# Antibody Fv replacements against a YwqK family antitoxin

The target is a toxin-antitoxin system YwqK family antitoxin from Flavobacteriales.

Target sequence (residues cited without a prefix): MTIVTRKFKKYYLFVISLVMMSCANELEDSQVTEEKECLNCNDIFLDPMYNHFYTTDRTEPFTGKCRSYNKEGVVILEKNFENGKQEGEHLEYYDDGTLKAEWHFRKGRQHGDLKGFLPDGTLKYHTIYYKGDLDSTIYP

Starting Fv (heavy chain H: and light chain L:, each numbered sequentially): VH: EVQLVQSGAEVKKPGESLRISCKGSGYDITTGWISWVRQMPGKGLEWMGRIYPLYSYTNYSPSFQGHVTLSADKSISTAYLQWSSLKASDTAIYYCARMQTPQTTDFDSWGQGTLVTVSS VL: DIQMTQSPSSLSASVGDRVTITCRASQSNYSDLNWYQQKPGKAPKLLIYADDDLESGVPSRFSGRLSGTDFTLTISSLQPEDFATYYCQQSGGSTLTFGQGTKVEIK

In silico complex, binder last:
Amino acid sequence: MTIVTRKFKKYYLFVISLVMMSCANELEDSQVTEEKECLNCNDIFLDPMYNHFYTTDRTEPFTGKCRSYNKEGVVILEKNFENGKQEGEHLEYYDDGTLKAEWHFRKGRQHGDLKGFLPDGTLKYHTIYYKGDLDSTIYP
Amino acid sequence: EVQLVQSGAEVKKPGESLRISCKGSGYDITTGWISWVRQMPGKGLEWMGRIYPLYSYTNYSPSFQGHVTLSADKSISTAYLQWSSLKASDTAIYYCARMQTPQTTDFDSWGQGTLVTVSS
Amino acid sequence: DIQMTQSPSSLSASVGDRVTITCRASQSNYSDLNWYQQKPGKAPKLLIYADDDLESGVPSRFSGRLSGTDFTLTISSLQPEDFATYYCQQSGGSTLTFGQGTKVEIK
């Protein structure tokens, strides 16, 4: 699980993650989830004719997660999709796997926190979006 | 605040060319689409087409393909709707509208409309 | 091509009434439906996007719902300022299309 490899012991899990670069299913509770696909973000593209994100092998809008990796196999990008639109978190990471930025989306509009961090983890900026528009600035 | 400000009313004759404009402010027009919508006198709304200004990618309604041209100048945050040869049936109000991101499908901000009158 | 059939074409109601406007797609689809209000001499205004999300600044008496190919706009308690024409708009398929509109008149 890429989240596990980055979350706890980067050095330890980095070696393991070279083999385990695929996304993992997240099942905690039978009432919580349908299993969602997790693909490489290079396999997800926007079709401007339909305003939806697709994979090359699918005729329907993508629902699931995608990740991109650097040459060392560390996750540097994660996006989440529902019915061909970004939904939930959009995460970017530095090459060492520390969080660089997080965005939130709802049905393709930016909605919720936007945070950016310096490489040492220091908060660089924090703004709130509401239904696509800047709502407020928390920091600086 | 997001605003779309359109050029003023036009009175033209059949066969003349025309270009009307839609200037966006309060946001970066390269982040989404600009659509154009026609409303003929006493009639409903008709989607004409849209442009993605970042790459000048266009998408036309079949009813308007070949009759109008959409373009944009992102350096001045402006989209354009153009006819090479107007017809009397082009008499209408024309709106531009923002589609906030490439993946959104709604028109969340609208220009004030441009009345185009085409008569002999 | 997906055709949108909007009904009714007009209606009259009293202040405080619950009003429902229906937009039916000619095909089952996977796309969004959006709702607009237009008052005479004014540009349209977005009310509901992505089937059921309320646009910022729109009163909570407006709501949207999808059931199969039927999309509904509901005004839970009609107010005098709700006198307008309402349009649905679909974004599925190769083109975007509007319904023909519903004129809401206050009795």

All structures and effects on binding are computed predictions, and none has been tested experimentally.

## The heavy-chain loops and CDR-L3

The first candidate has aspartate in place of H:Tyr55 in CDR-H2 and glycine in place of L:Ser94 in CDR-L3, a pair predicted to be beneficial. Neither residue at H:55 holds a steady target contact. L:Ser94 rests against Met49, whereas glycine only grazes Met49 and Tyr50. The contacts do not explain the gain, and neither replacement can be credited alone. This candidate becomes the reference.

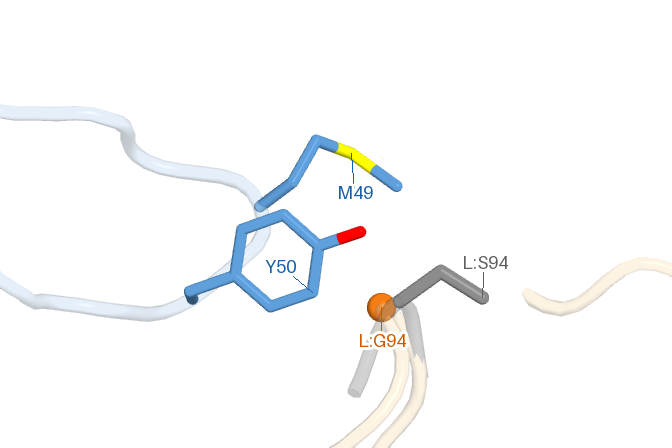
Glycine (orange) in place of L:Ser94 (gray, overlaid on the new pose), with target residues Met49 and Tyr50 in blue. Here and below, any dashes link polar atoms that lie close in one sampled model; the text follows the consensus of the predictions, so the two can differ.

Proline in place of H:Trp33 in CDR-H1 is superior by the score and is carried forward. The tryptophan's packing on Pro48 disappears, but H:Tyr52 now packs there and hydrogen-bonds to its backbone, while H:Arg50 bonds to the Met49 backbone. Removing the bulky indole may let CDR-H2 settle closer, offsetting the loss of the H:Arg98–Asp133 salt bridge and a backbone hydrogen bond from H:Thr104 to Asn51.

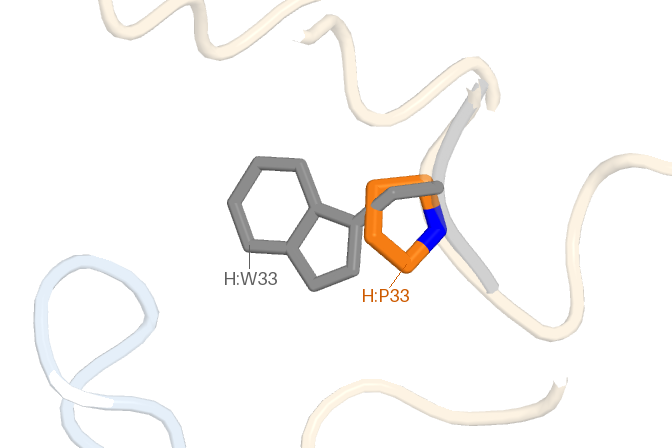
Proline in place of H:Trp33, overlaid on the new pose, with no target residue close enough to draw.

In CDR-H3, aspartate in place of H:Pro102 with tyrosine in place of H:Gln103 is predicted to be strongly deleterious. In the reference, the proline packs on Leu46 and its backbone bonds to Asn51. The glutamine lies against Phe53, Gln86 and Gly108 and forms hydrogen bonds with Lys85 and Gln86. The candidate cannot be placed reliably on the target. A charge beside a leucine and a large ring in a close-fitting site are both plausible causes.

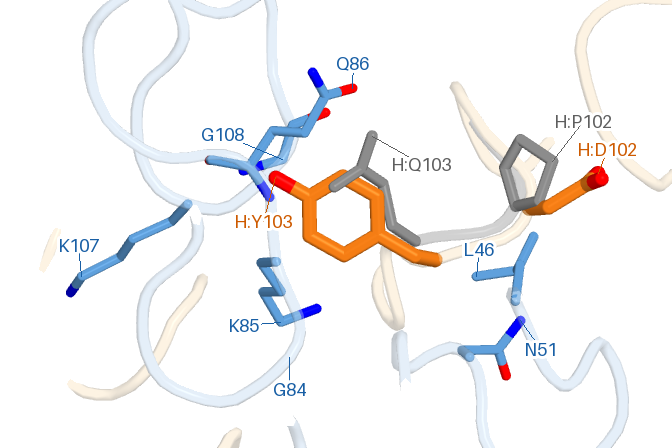
Aspartate in place of H:Pro102 and tyrosine in place of H:Gln103, overlaid on the earlier pose near Leu46, Asn51, Lys85, Gln86 and Gly108.

## CDR-L1 and CDR-L3

With glycine in place of L:Tyr30 in CDR-L1, the candidate is inferior by the score. The tyrosine packs on Pro61, while glycine merely brushes His52. Aromatic rings pair well with proline, and losing that surface probably accounts for the decline.

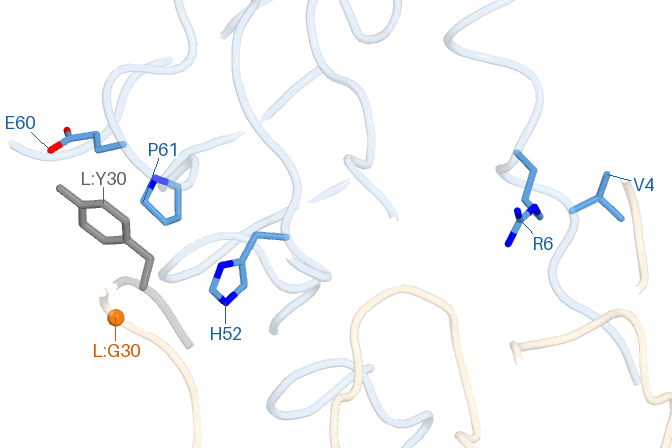
Glycine in place of L:Tyr30, near His52, Glu60 and Pro61.

Valine in place of L:Asn29 and phenylalanine in place of L:Leu33 are together predicted to be beneficial, and both enter the reference. Neither CDR-L1 position contacts the target steadily before or after, and L:Tyr49 stops packing on Lys131. The hydrophobic side chains might support the loop from within, but the contacts offer no explanation.

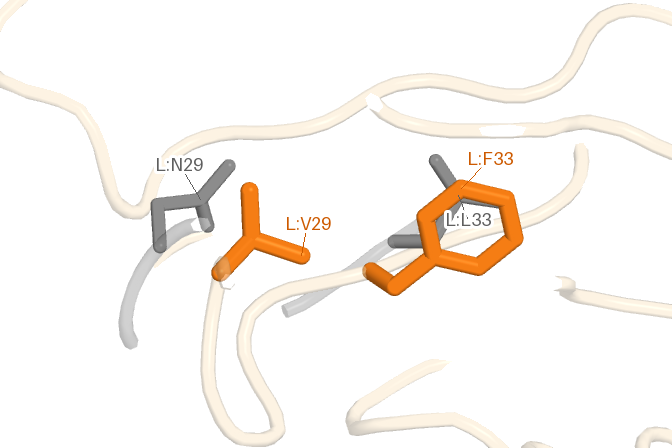
Valine in place of L:Asn29 and phenylalanine in place of L:Leu33, with no target residue close enough to draw.

Phenylalanine in place of L:Leu96 in CDR-L3 is predicted to be neutral. Leucine has no lasting target contact, and the larger ring only just reaches Asn51, apparently adding little. The reference keeps leucine.

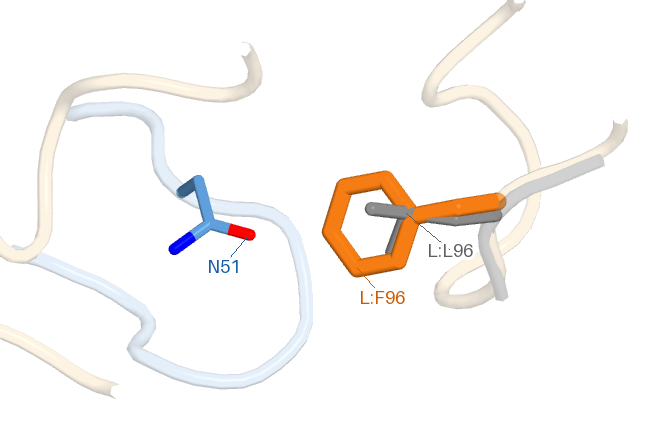
Phenylalanine in place of L:Leu96, overlaid on the new pose beside Asn51.

## CDR-H3 and the surrounding loops

A candidate with histidine in place of H:Gln103 is inferior by the score. Histidine packs on Phe53, Lys85 and Gly108 and bonds to the Gly108 backbone, but the hydrogen bonds to Lys85 and Gln86 are gone. Glutamine's flexible amide, which bonds to both the backbone and side chain of Gln86, seems to fit better than a rigid ring.

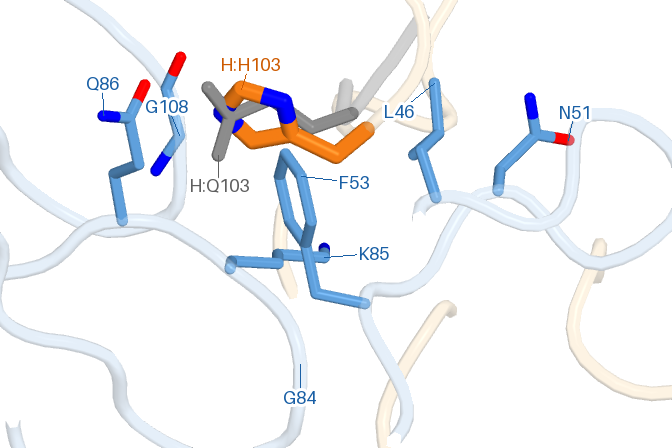
Histidine in place of H:Gln103, among Phe53, Lys85, Gln86 and Gly108.

The combination of methionine in place of H:Asp55 and valine in place of H:Thr105 is predicted to be deleterious. Position H:55 remains without a steady contact, and valine packs on Asn51 as threonine does. Both replacements remove polar groups, but the contacts reveal neither the cause nor which matters more.

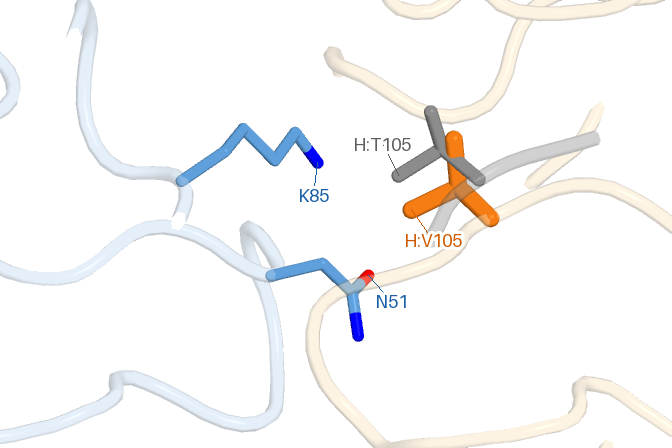
Valine in place of H:Thr105, near Asn51 and Lys85.

Glutamate in place of H:Asp108 in CDR-H3, together with lysine in place of L:Tyr30, is far inferior by the score. The aspartate scarcely meets Arg109, and the longer glutamate brings its negative charge near Asp133. L:Tyr30, which in the current reference packs on Glu60 and Pro61 and hydrogen-bonds to Glu60, gives way to a lysine that hardly reaches Glu60 despite its opposite charge. Repulsion and lost packing may both contribute.

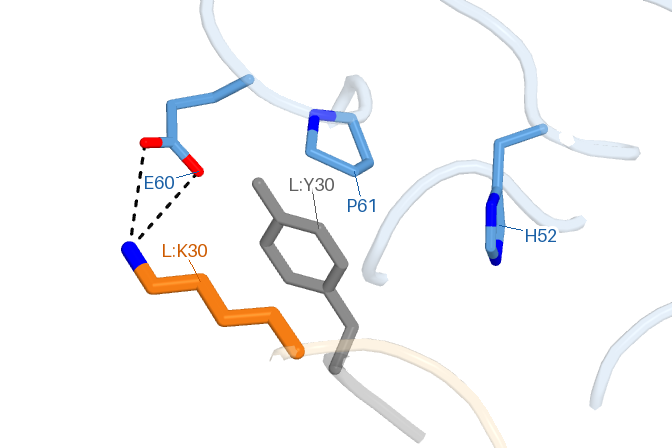
Lysine in place of L:Tyr30, near His52, Glu60 and Pro61.

Asparagine in place of H:Asp106 is predicted to be severely deleterious. The aspartate forms a salt bridge with Arg109, and with the amide the model finds no dependable binding arrangement. Because the two side chains are nearly the same size, the negative charge is the likely requirement.

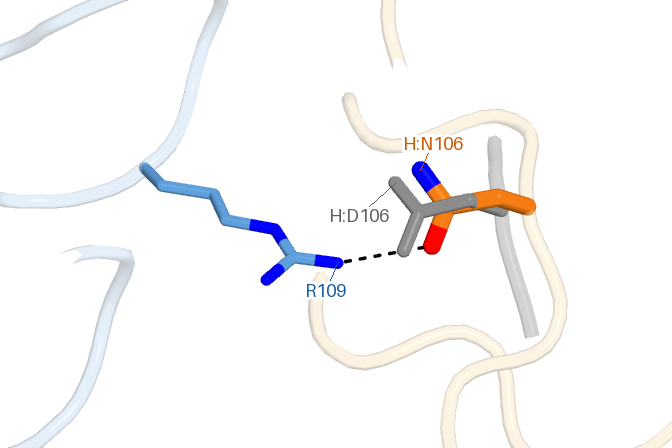
Asparagine in place of H:Asp106, beside Arg109.

## The light-chain face and the base of CDR-H3

Aspartate in place of H:Gln100 in CDR-H3 and asparagine in place of L:Asp52 in CDR-L2 yield a candidate that is inferior by the score. The glutamine packs on Arg109 and Gly132 and bonds to the Lys131 backbone, whereas the shorter aspartate holds no steady contact. At L:52, a salt bridge to Lys107 becomes a hydrogen bond, and the L:Glu55–Arg109 salt bridge also disappears. Either replacement could loosen the fit to this basic surface.

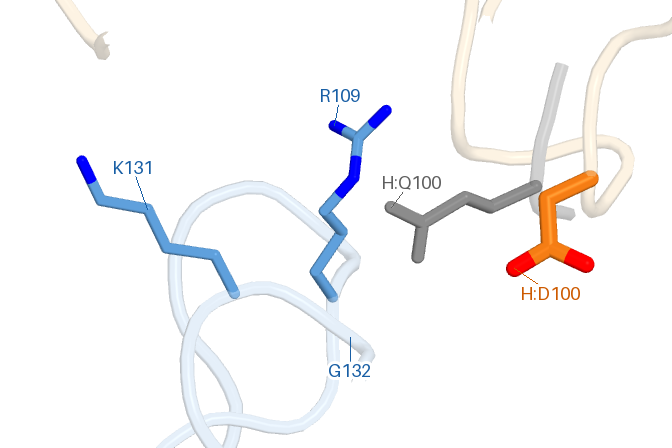
Aspartate in place of H:Gln100, near Arg109, Lys131 and Gly132.

A strongly deleterious effect is predicted for leucine in place of L:Tyr30 with isoleucine in place of L:Gly94. Leucine preserves packing on Pro61 but loses Glu60, having no hydroxyl to offer. Isoleucine packs on Met49, which glycine only skims, and H:Gln103 loses its backbone bond to Lys85. New heavy-chain contacts with Lys10 and Tyr11 suggest a shifted pose, though the two replacements cannot be weighed separately.

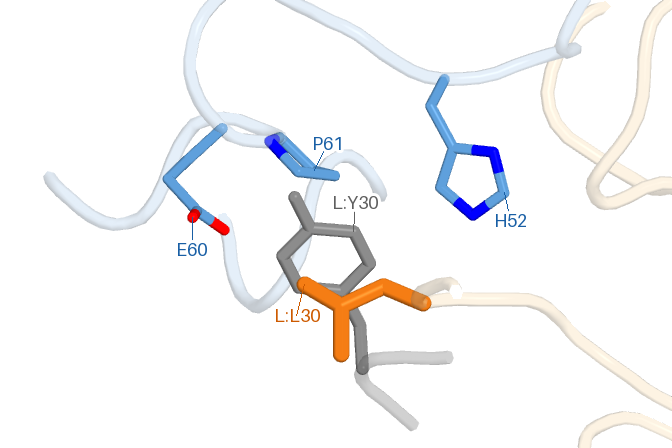
Leucine in place of L:Tyr30, near His52, Glu60 and Pro61.

Glutamate in place of framework residue L:Tyr49, paired with aspartate in place of L:Leu54 in CDR-L2, is inferior by the score. The glutamate trades tyrosine's packing on Arg109 for a salt bridge with Lys131, while position L:54 loses its backbone bond to that lysine. Lys107 gains L:Asp51 as a partner but loses L:Ala50, L:Asp52 and L:Asp53. The added acids appear to disrupt an existing network more than they reinforce it.

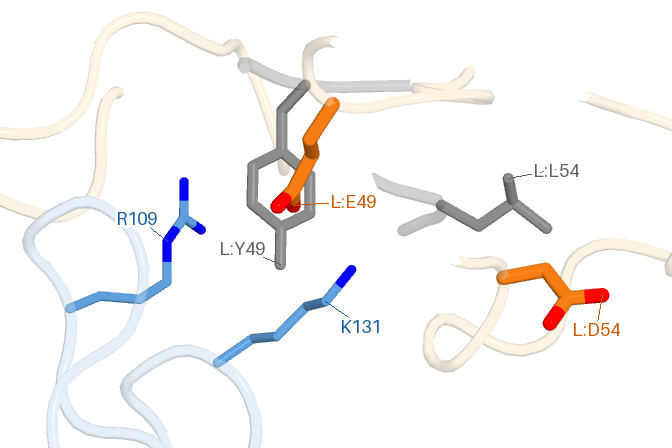
Glutamate in place of L:Tyr49 and aspartate in place of L:Leu54, near Arg109 and Lys131.

## CDR-H2, CDR-H1 and CDR-L2

Asparagine in place of H:Tyr52 in CDR-H2 is predicted to be deleterious. Tyrosine packs on Pro48 and hydrogen-bonds to its backbone and to Asn51. Asparagine retains none of these contacts, probably because it is too short.

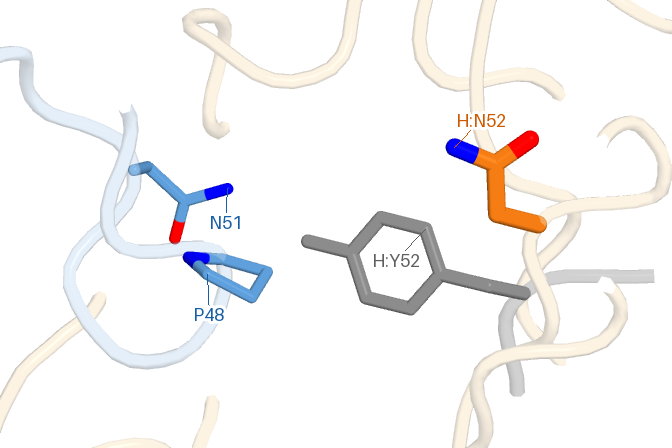
Asparagine in place of H:Tyr52, near Pro48 and Asn51.

Leucine in place of H:Thr31 in CDR-H1 with alanine in place of L:Asp51 in CDR-L2 is superior by the score, and both are retained. Neither position engages the target steadily in either form, and H:Gln100 ceases to pack on Arg109. The contacts leave this gain unexplained.

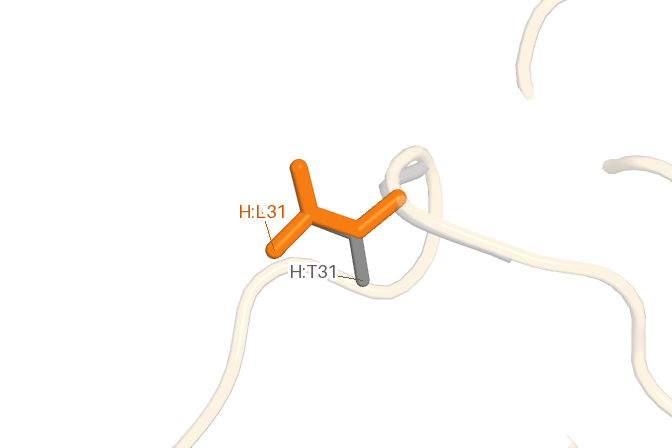
Leucine in place of H:Thr31, overlaid on the new pose, with no target residue close enough to draw.

## The interface as a whole

This last candidate is the best overall, far superior to the starting Fv by the score, and its interface is modeled with confidence. It carries H:Leu31, H:Pro33, H:Asp55, L:Val29, L:Phe33, L:Ala51 and L:Gly94. In this model, H:Asp55 also hydrogen-bonds to Tyr11.

Final Fv: VH: EVQLVQSGAEVKKPGESLRISCKGSGYDITLGPISWVRQMPGKGLEWMGRIYPLDSYTNYSPSFQGHVTLSADKSISTAYLQWSSLKASDTAIYYCARMQTPQTTDFDSWGQGTLVTVSS VL: DIQMTQSPSSLSASVGDRVTITCRASQSVYSDFNWYQQKPGKAPKLLIYAADDLESGVPSRFSGRLSGTDFTLTISSLQPEDFATYYCQQSGGGTLTFGQGTKVEIK

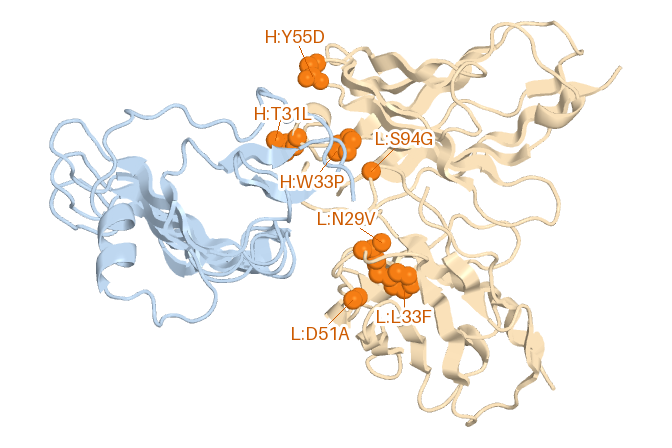
The final complex, with the target in pale blue, the binder in pale orange and side chains that differ from the start as orange spheres.

The predictions favor acidic residues placed precisely against the target's basic surface. H:Asp106 opposite Arg109 has the clearest support, and the modeled network includes L:Glu55 at Arg109, L:Asp52 and L:Asp53 at Lys107, and L:Asp32 at Lys85. They also favor a flexible amide at H:103 for Gln86, and tyrosines that combine ring packing with hydrogen bonding: H:Tyr52 at Pro48 and Asn51, and L:Tyr30 at Pro61 and Glu60. H:Pro102 and H:Arg50 complete the modeled contacts around Leu46, Met49 and Asn51.

The predicted gains come from positions with little or no target contact afterward, including proline at H:33. The predictions argue against neutralizing H:Asp106, putting a ring at H:103 or shortening either tyrosine. On the weaker evidence of paired replacements, they also discourage extending an acid toward Asp133, adding bulk at L:94 and crowding more negative charge around CDR-L2.